Nanobody variants against a Microbispora Asp23/Gls24 family protein

A tyrosine at the end of a strand, surrounded by binder side chains, is the landmark of this site. It belongs to the target, an Asp23/Gls24 family envelope stress response protein from Microbispora, and the binder is a 116-residue nanobody. Every structure and effect on binding here is computed, not measured.

Target sequence: MSLPAERGTTTISERALTKIVERVVGEEEHVTEPPHVSASLSGMVAAVRCDVTIRYPSPVPRVADEIRERVRRRVRELTGVAVENVDIEVVGLVPEQRSGDERRRRPV

Starting nanobody: QLQLVESGGGLVQAGGSMRLSCAASGSFTSYIYGWHRQAPGKQRELVAAVLSSSILYDDSVKGRFTISRDNTKNTVYLQMNSLKVEDTAVYYCARHADTYTDDDYWGQGTQVTVSS

Folding the sequences together gives this model.
């Protein structure tokens, strides 16, 4: 099985990659709760799955595209890892919050 | 050209059941669909929404209403059970936009009247 060719140069753990992706996805305005992220890393190539909770309503196809592009870019910038696949699953919807903290929600 | 065609509204006795349908004529996948309602003199409010397997209900309808979708028929359903007089409203189906600059699509609305 392939191991890093050069000791100590660019080795990142799957856990560290996961934490980076969690932060990047969590910065997205439309993502309302910390995402659940899992990653598989082989050498300098990764596949990532993100379970996200999205604000209702949202333009989900566009939001998903932006998350994918941001993840690919930021992971490469921070770690050098190429994220070959970013699979996004919306696992929850949270209504857009109005002023106050009532359980009441307003549609747009 | 997306069109949303609502059906299933009408008059029903309190405690009864009714099923609303919203047929979409365009692309169906990857969009949030929502049912909203507007009672006389009140603001339009969210009733239920669905995206893929993710579902959101307003607290006032939890346990009584069920939103579902049939991807083979491009149709979203709202099953309403244990209806109350306060559920009387015009119910609207909405498909939410796929970009920041597009408008949401709304159906024409269907009247649901719950009599005591």

Numbering runs sequentially along each chain and follows no antibody scheme. The tyrosine is target Tyr56. It hydrogen-bonds to binder His36 and His96 and lies against binder Ile32, Leu46, Ala49 and Leu56. The binder's CDR2 meets the target stretch from Val90 to Pro95, while CDR3 reaches the helix carrying Pro61 and Arg62. Each mutant is built on the current lead and compared with it, beginning with the starting nanobody.

Mutant 1. Here's what A49L/L51I is predicted to do: it lowers affinity. In the current lead, binder Ala49 rests against target Tyr56, and its CDR2 neighbour Leu51 against target Val60 and Val90. The mutant cannot be placed reliably. Leucine may crowd the tyrosine, or isoleucine may fit the valines poorly, but the two effects are not separated. Neither mutation is kept.

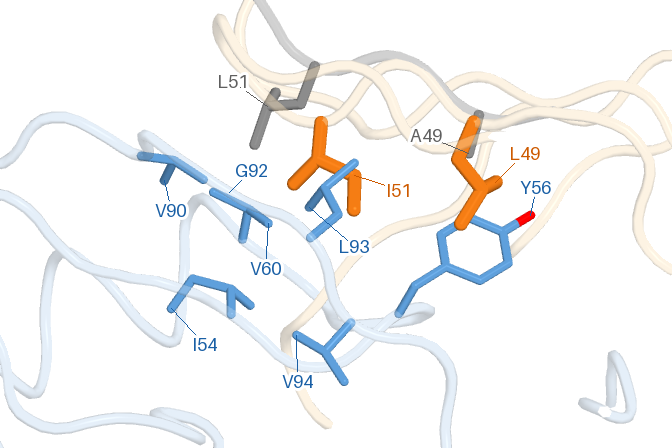
A49L/L51I laid onto the earlier design's pose near target Tyr56, Val60 and Val90, with old side chains gray, new ones orange and target residues blue. Each close-up shows one of several predicted models, with close polar atoms joined by dashes; the description keeps to bonds found in a majority of the models.

Mutant 2. Predicted effect on affinity, S30Y/A97Y: detrimental. Binder Ser30 in CDR1 only grazes target Pro61, and Ala97 in CDR3 skims target Ser58, Pro59 and Val60. With both tyrosines present, no dependable binding mode emerges. A light contact need not mean there is room for an aromatic ring. The current lead stays.

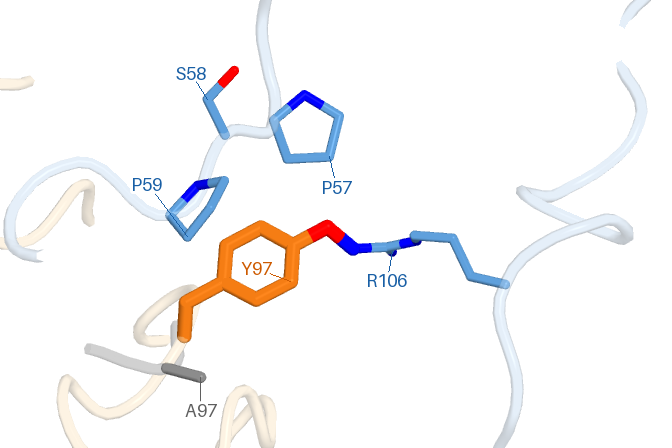
A97Y beside target Pro57, Ser58 and Pro59.

Mutant 3. Swapping in I32Q/D98W is expected to leave the nanobody a weaker binder. Binder Ile32 in CDR1 covers target Tyr56 and Val60, while Asp98 in CDR3 leans on target Pro61 and pairs backbone to backbone with Arg62. The mutant's position is uncertain. A polar amide on a hydrophobic patch and a bulky indole against the helix are both plausible costs, and the pair is dropped.

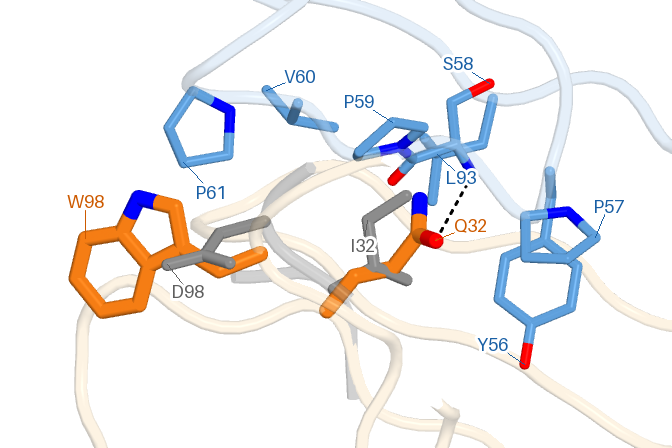
I32Q/D98W with target Tyr56, Val60 and Pro61.

Mutant 4. Here is the call for T99G: predicted binding is sharply up. Binder Thr99 in CDR3 makes only faint contact with target Pro59 and Arg62, whereas Gly99 hydrogen-bonds to Arg62 through its backbone. Next door, binder Tyr100 gives up its packing and hydrogen bond with target Glu66 and bonds to Asp65 instead. Glycine allows backbone angles that threonine disfavors, which probably lets the loop settle against the helix. This mutant becomes the current lead.

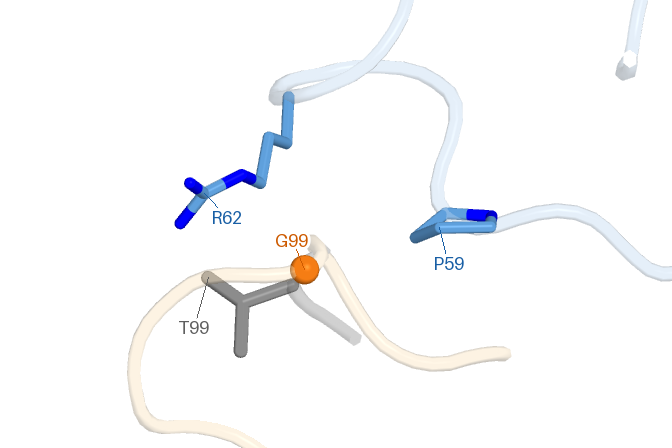
T99G next to target Pro59 and Arg62.

Mutant 5. S54L/Y100F, applied to the current lead, yields a much looser binder in the model. Binder Ser54 in CDR2 hydrogen-bonds to the backbone of target Val90, Val91 and Gly92; leucine touches these residues without bonding. Binder Phe100 lies against target Pro61 and Arg62 but loses the bond to Asp65. Each mutation removes a bonding hydroxyl, so either or both may be responsible. Neither is retained.

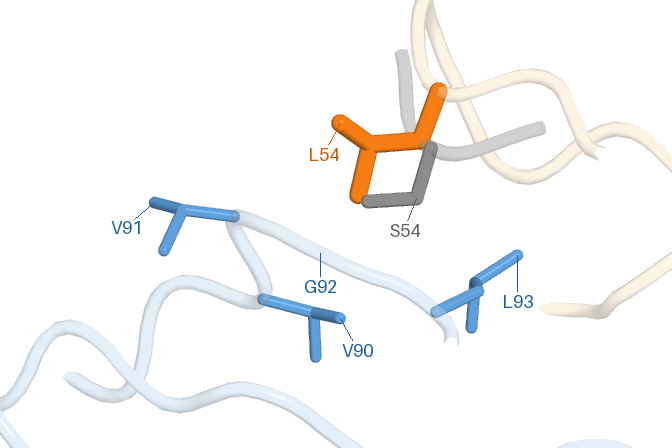
S54L along target Val90, Val91, Gly92 and Leu93.

Mutant 6. Per the model, S54Q/Y100R greatly lowers affinity for the target. There is no trustworthy complex to inspect. Glutamine can form hydrogen bonds but may be too long to reproduce those of binder Ser54, and arginine at binder position 100 would bring positive charge near target Arg62. The current lead is unchanged.

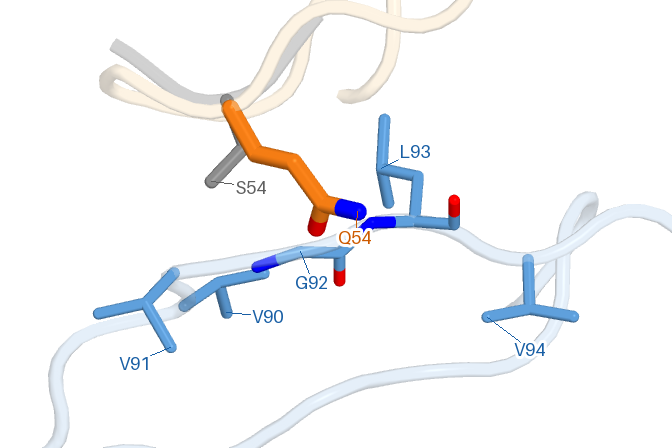
S54Q laid onto the earlier design's pose, beside target Val90 through Val94.

Mutant 7. Here's what S30R does in the prediction: it keeps affinity about the same. Binder Ser30 brushes target Val60 and Pro61, and the longer arginine makes fuller contact with Pro61. The added contact brings no evident gain, which suggests a peripheral position. Ser30 stays in the current lead.

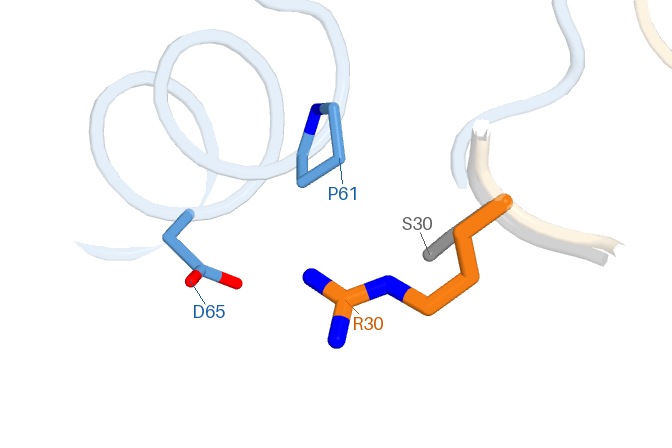
S30R near target Pro61 and Asp65.

Mutant 8. Computed effect on affinity, S54Y: detrimental. Binder Tyr54 lies over target Val91, Gly92 and Leu93, and binder Leu51 picks up a contact with Leu93, but the serine's bonds to the target backbone vanish. Because this mutation comes alone, it suggests that the new packing cannot repay those hydrogen bonds. The serine is kept.

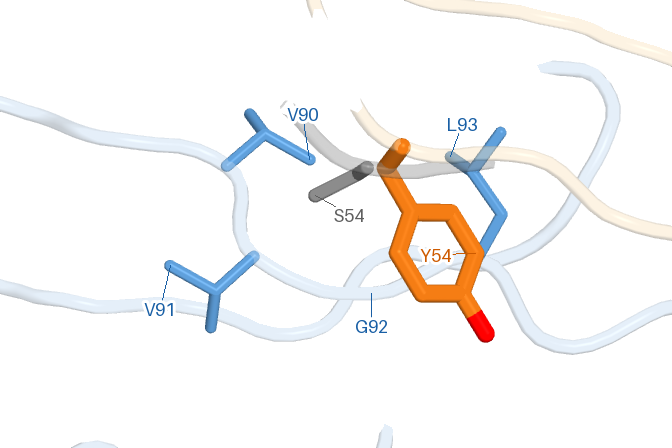
S54Y against target Val90 through Leu93.

Mutant 9. Swapping in S54F/D98Q is predicted to make a far weaker binder, and the model cannot settle on a placement. Phenylalanine has no hydroxyl to stand in for that of binder Ser54. Binder Asp98 bonds to target Arg62 through its backbone, which glutamine could in principle also do, so its share of the loss is unclear. Both mutations are discarded.

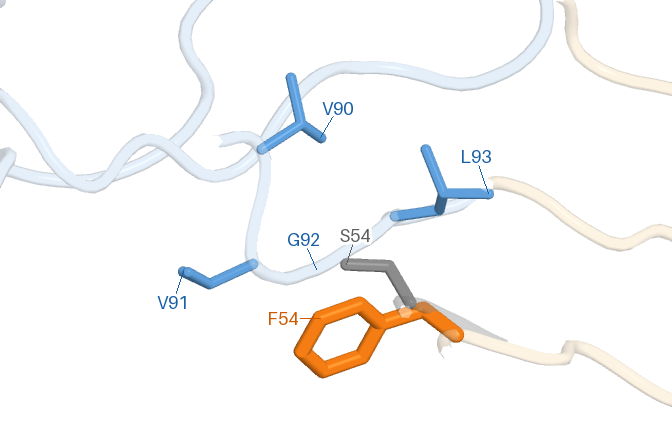
S54F with target Val90, Val91, Gly92 and Leu93.

Mutant 10. Here is the call for S30A/S54G: modelled binding is steeply down. Both binder side chains shrink, and no reliable arrangement with the target results. Ser30 hardly engages the target, so the loss of the Ser54 hydroxyl is the likelier cause, perhaps along with a floppier CDR2. Small size alone does not seem enough at position 54. The current lead holds.

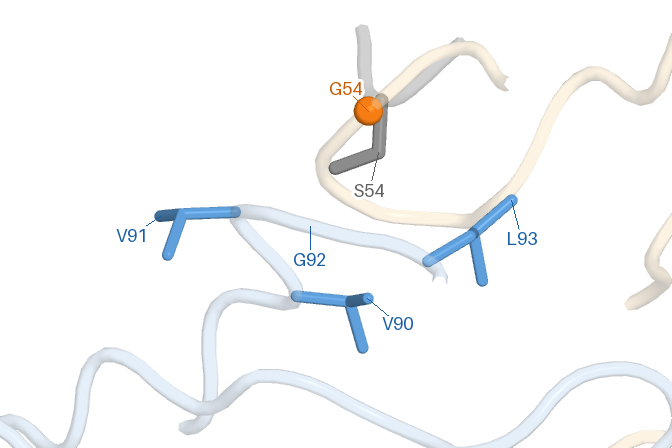
S54G laid onto the earlier design's pose, near target Val90 through Leu93.

Mutant 11. S30N/S54Y, applied to the current lead, is expected to yield a much looser binder. Binder Asn30 only grazes target Pro61, and Tyr54 again covers target Val91, Gly92 and Leu93 without the serine's hydrogen bonds. The drop is larger than for S54Y alone, a difference the contacts do not explain. The pair is set aside.

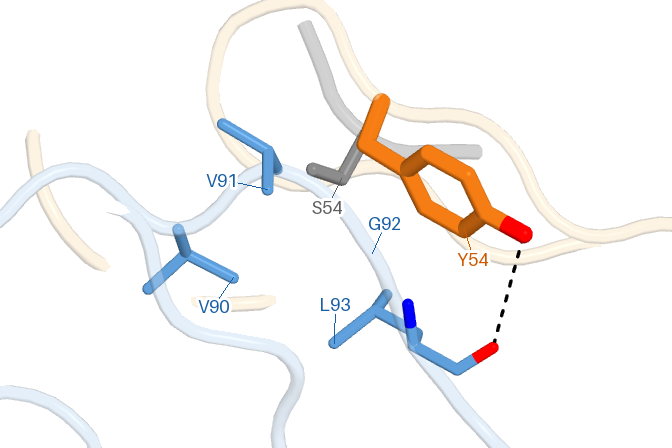
S54Y beside target Val90, Val91, Gly92 and Leu93.

Mutant 12. Per the model, G99I lowers affinity by a wide margin. Binder Gly99 bonds through its backbone to target Arg62, and with isoleucine there the complex becomes uncertain. Isoleucine, like the original threonine, branches next to the backbone, and both fare far worse than glycine. The loop appears to need flexibility or clearance here, and Gly99 stays.

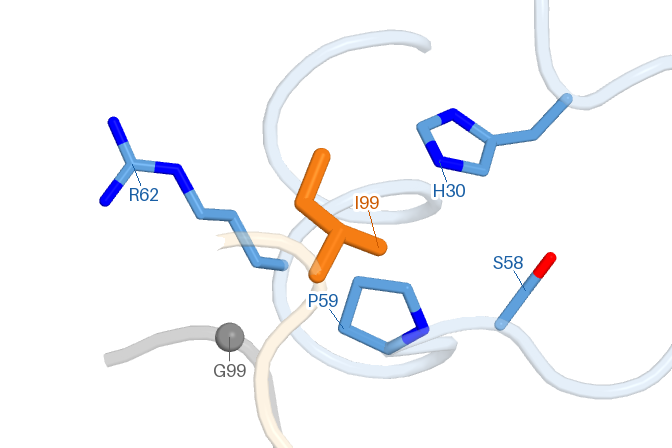
G99I laid onto the earlier design's pose, with target His30, Ser58, Pro59 and Arg62.

Mutant 13. Here's what S54M/Y100T is computed to do: it lowers affinity severely. No credible placement is available, so the explanation rests on the old contacts. Methionine lacks the hydroxyl that binder Ser54 offers the target backbone, and threonine is probably too short to reach target Asp65 as binder Tyr100 does. Neither goes forward.

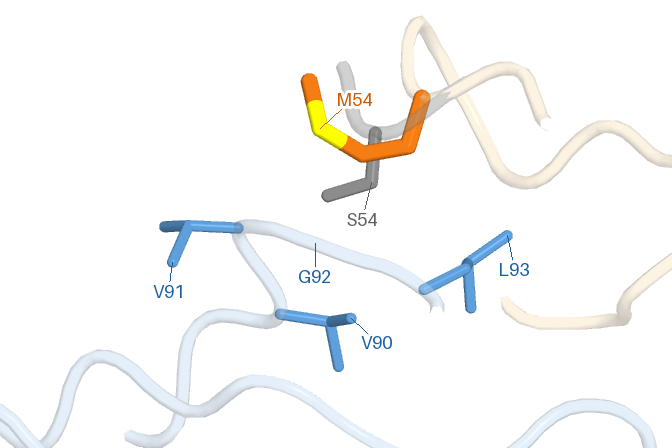
S54M near target Val90 through Leu93.

Mutant 14. Expected effect on affinity, L56I/Y100I: strongly detrimental. Binder Ile56 in CDR2 keeps the leucine's partners, target Tyr56, Leu93 and Pro95. Binder Ile100 touches target Pro61 and Arg62 but cannot bond to Asp65, and binder Ser54 loses its packing against target Val90. The missing hydrogen bond is a likely cost, though a poorer fit at position 56 may contribute. The current lead remains.

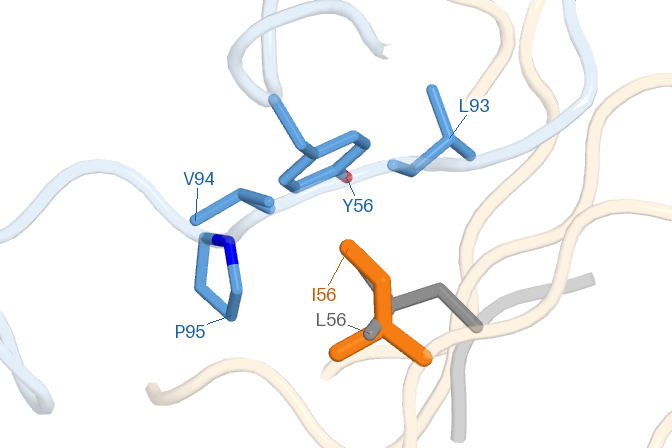
L56I among target Tyr56, Leu93, Val94 and Pro95.

Mutant 15. Swapping in L56I/A97Y leaves a much weaker predicted binder. Binder Ile56 again retains the same partners, while Tyr97 presses on target Pro59 where alanine only skimmed Ser58 through Pro61. These contacts do not account for the loss. Each mutation has now appeared in two unfavorable pairs, never alone, and neither is adopted.

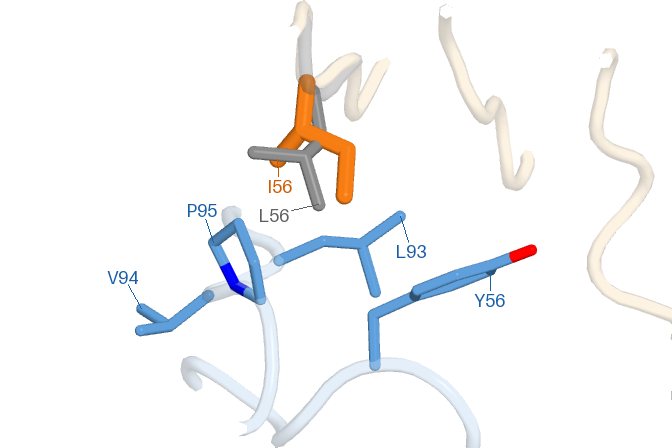
L56I with the old binder laid onto the new pose, near target Tyr56, Leu93 and Pro95.

Mutant 16. Here is the call for S30Q/I32M: computed binding is up. Binder Met32 keeps the contacts with target Tyr56 and Val60 and adds Pro57, and binder Leu51 gains target Leu93. Binder Gln30 scarcely meets target Pro61. The flexible, nonpolar methionine seems the likelier contributor, although it is not tested alone. Both mutations enter the current lead.

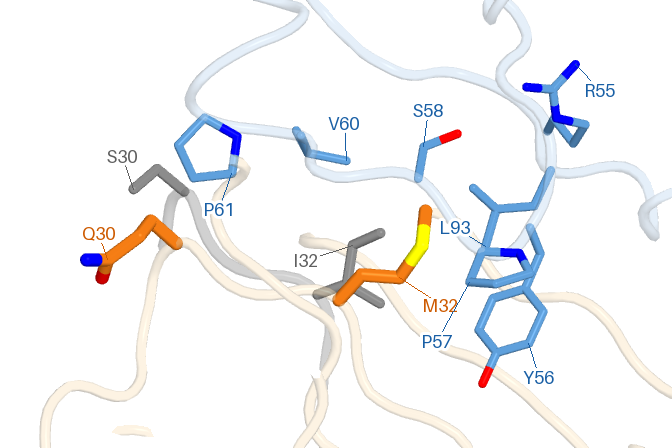
S30Q/I32M with target Tyr56, Pro57, Val60 and Pro61.

Mutant 17. Q30N/L51W, applied to the current lead, yields a tighter binder in the prediction. Binder Trp51 retains target Val60 and Val90 and trades Leu93 for Pro61, while binder Met32 lets go of Val60. Binder Asn30 remains marginal at target Pro61. The broad indole plausibly covers this hydrophobic patch better than leucine, but the gain belongs to the pair. Both are carried forward.

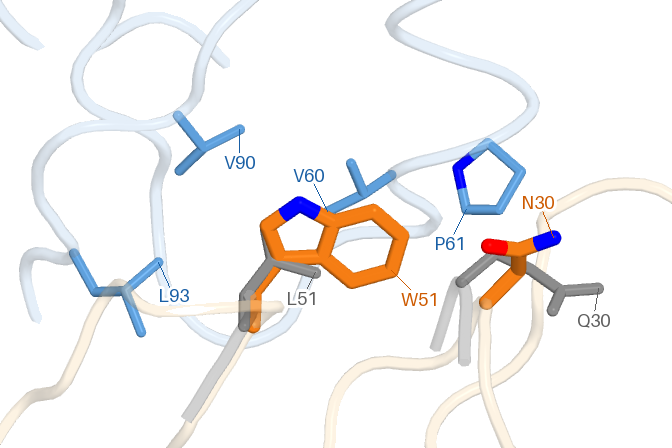
Q30N/L51W with target Val60, Pro61, Val90 and Leu93.

The best design overall is mutant 17, which carries S30N/I32M/L51W/T99G relative to the start. It is predicted to bind far better than the starting nanobody, and its interface is modelled with confidence.

Final sequence: QLQLVESGGGLVQAGGSMRLSCAASGSFTNYMYGWHRQAPGKQRELVAAVWSSSILYDDSVKGRFTISRDNTKNTVYLQMNSLKVEDTAVYYCARHADGYTDDDYWGQGTQVTVSS

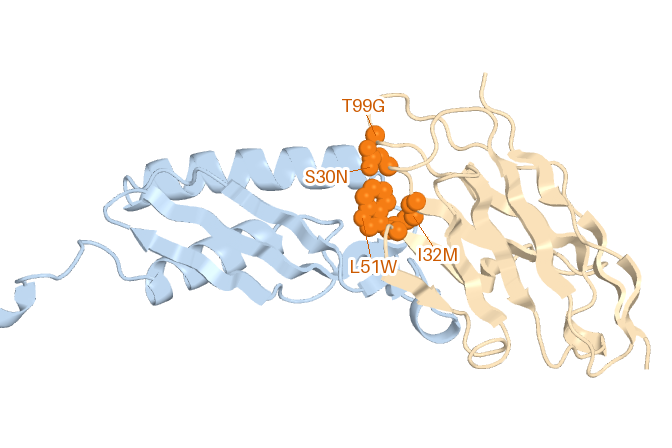
The whole final complex, with the target pale blue, the binder pale orange and the side chains that differ from the start as orange spheres.

The predictions favor a binder that encloses target Tyr56. In the best design, binder His36 and His96 supply hydrogen bonds to it, and Met32, Leu46, Ala49 and Leu56 supply nonpolar walls, although the histidines and Leu46 are never varied. Alongside, a large hydrophobic side chain such as binder Trp51 appears to suit target Val60, Pro61 and Val90.

On the flanks, the predictions favor specific hydrogen bonds. Binder position 54 wants serine, whose small hydroxyl reaches the target backbone at Val90. In CDR3, Asp98 and Gly99 hold target Arg62 through their backbones, with glycine giving the largest predicted gain, and Tyr100 reaches target Asp65. Binder position 30 appears to carry little of the interface.

The clearest things to avoid are replacing binder Ser54 and putting a branched side chain at position 99. On the weaker evidence of paired mutations, the predictions also disfavor removing Tyr100, a polar residue at 32, more bulk at 49, 97 or 98, and isoleucine at 51 or 56.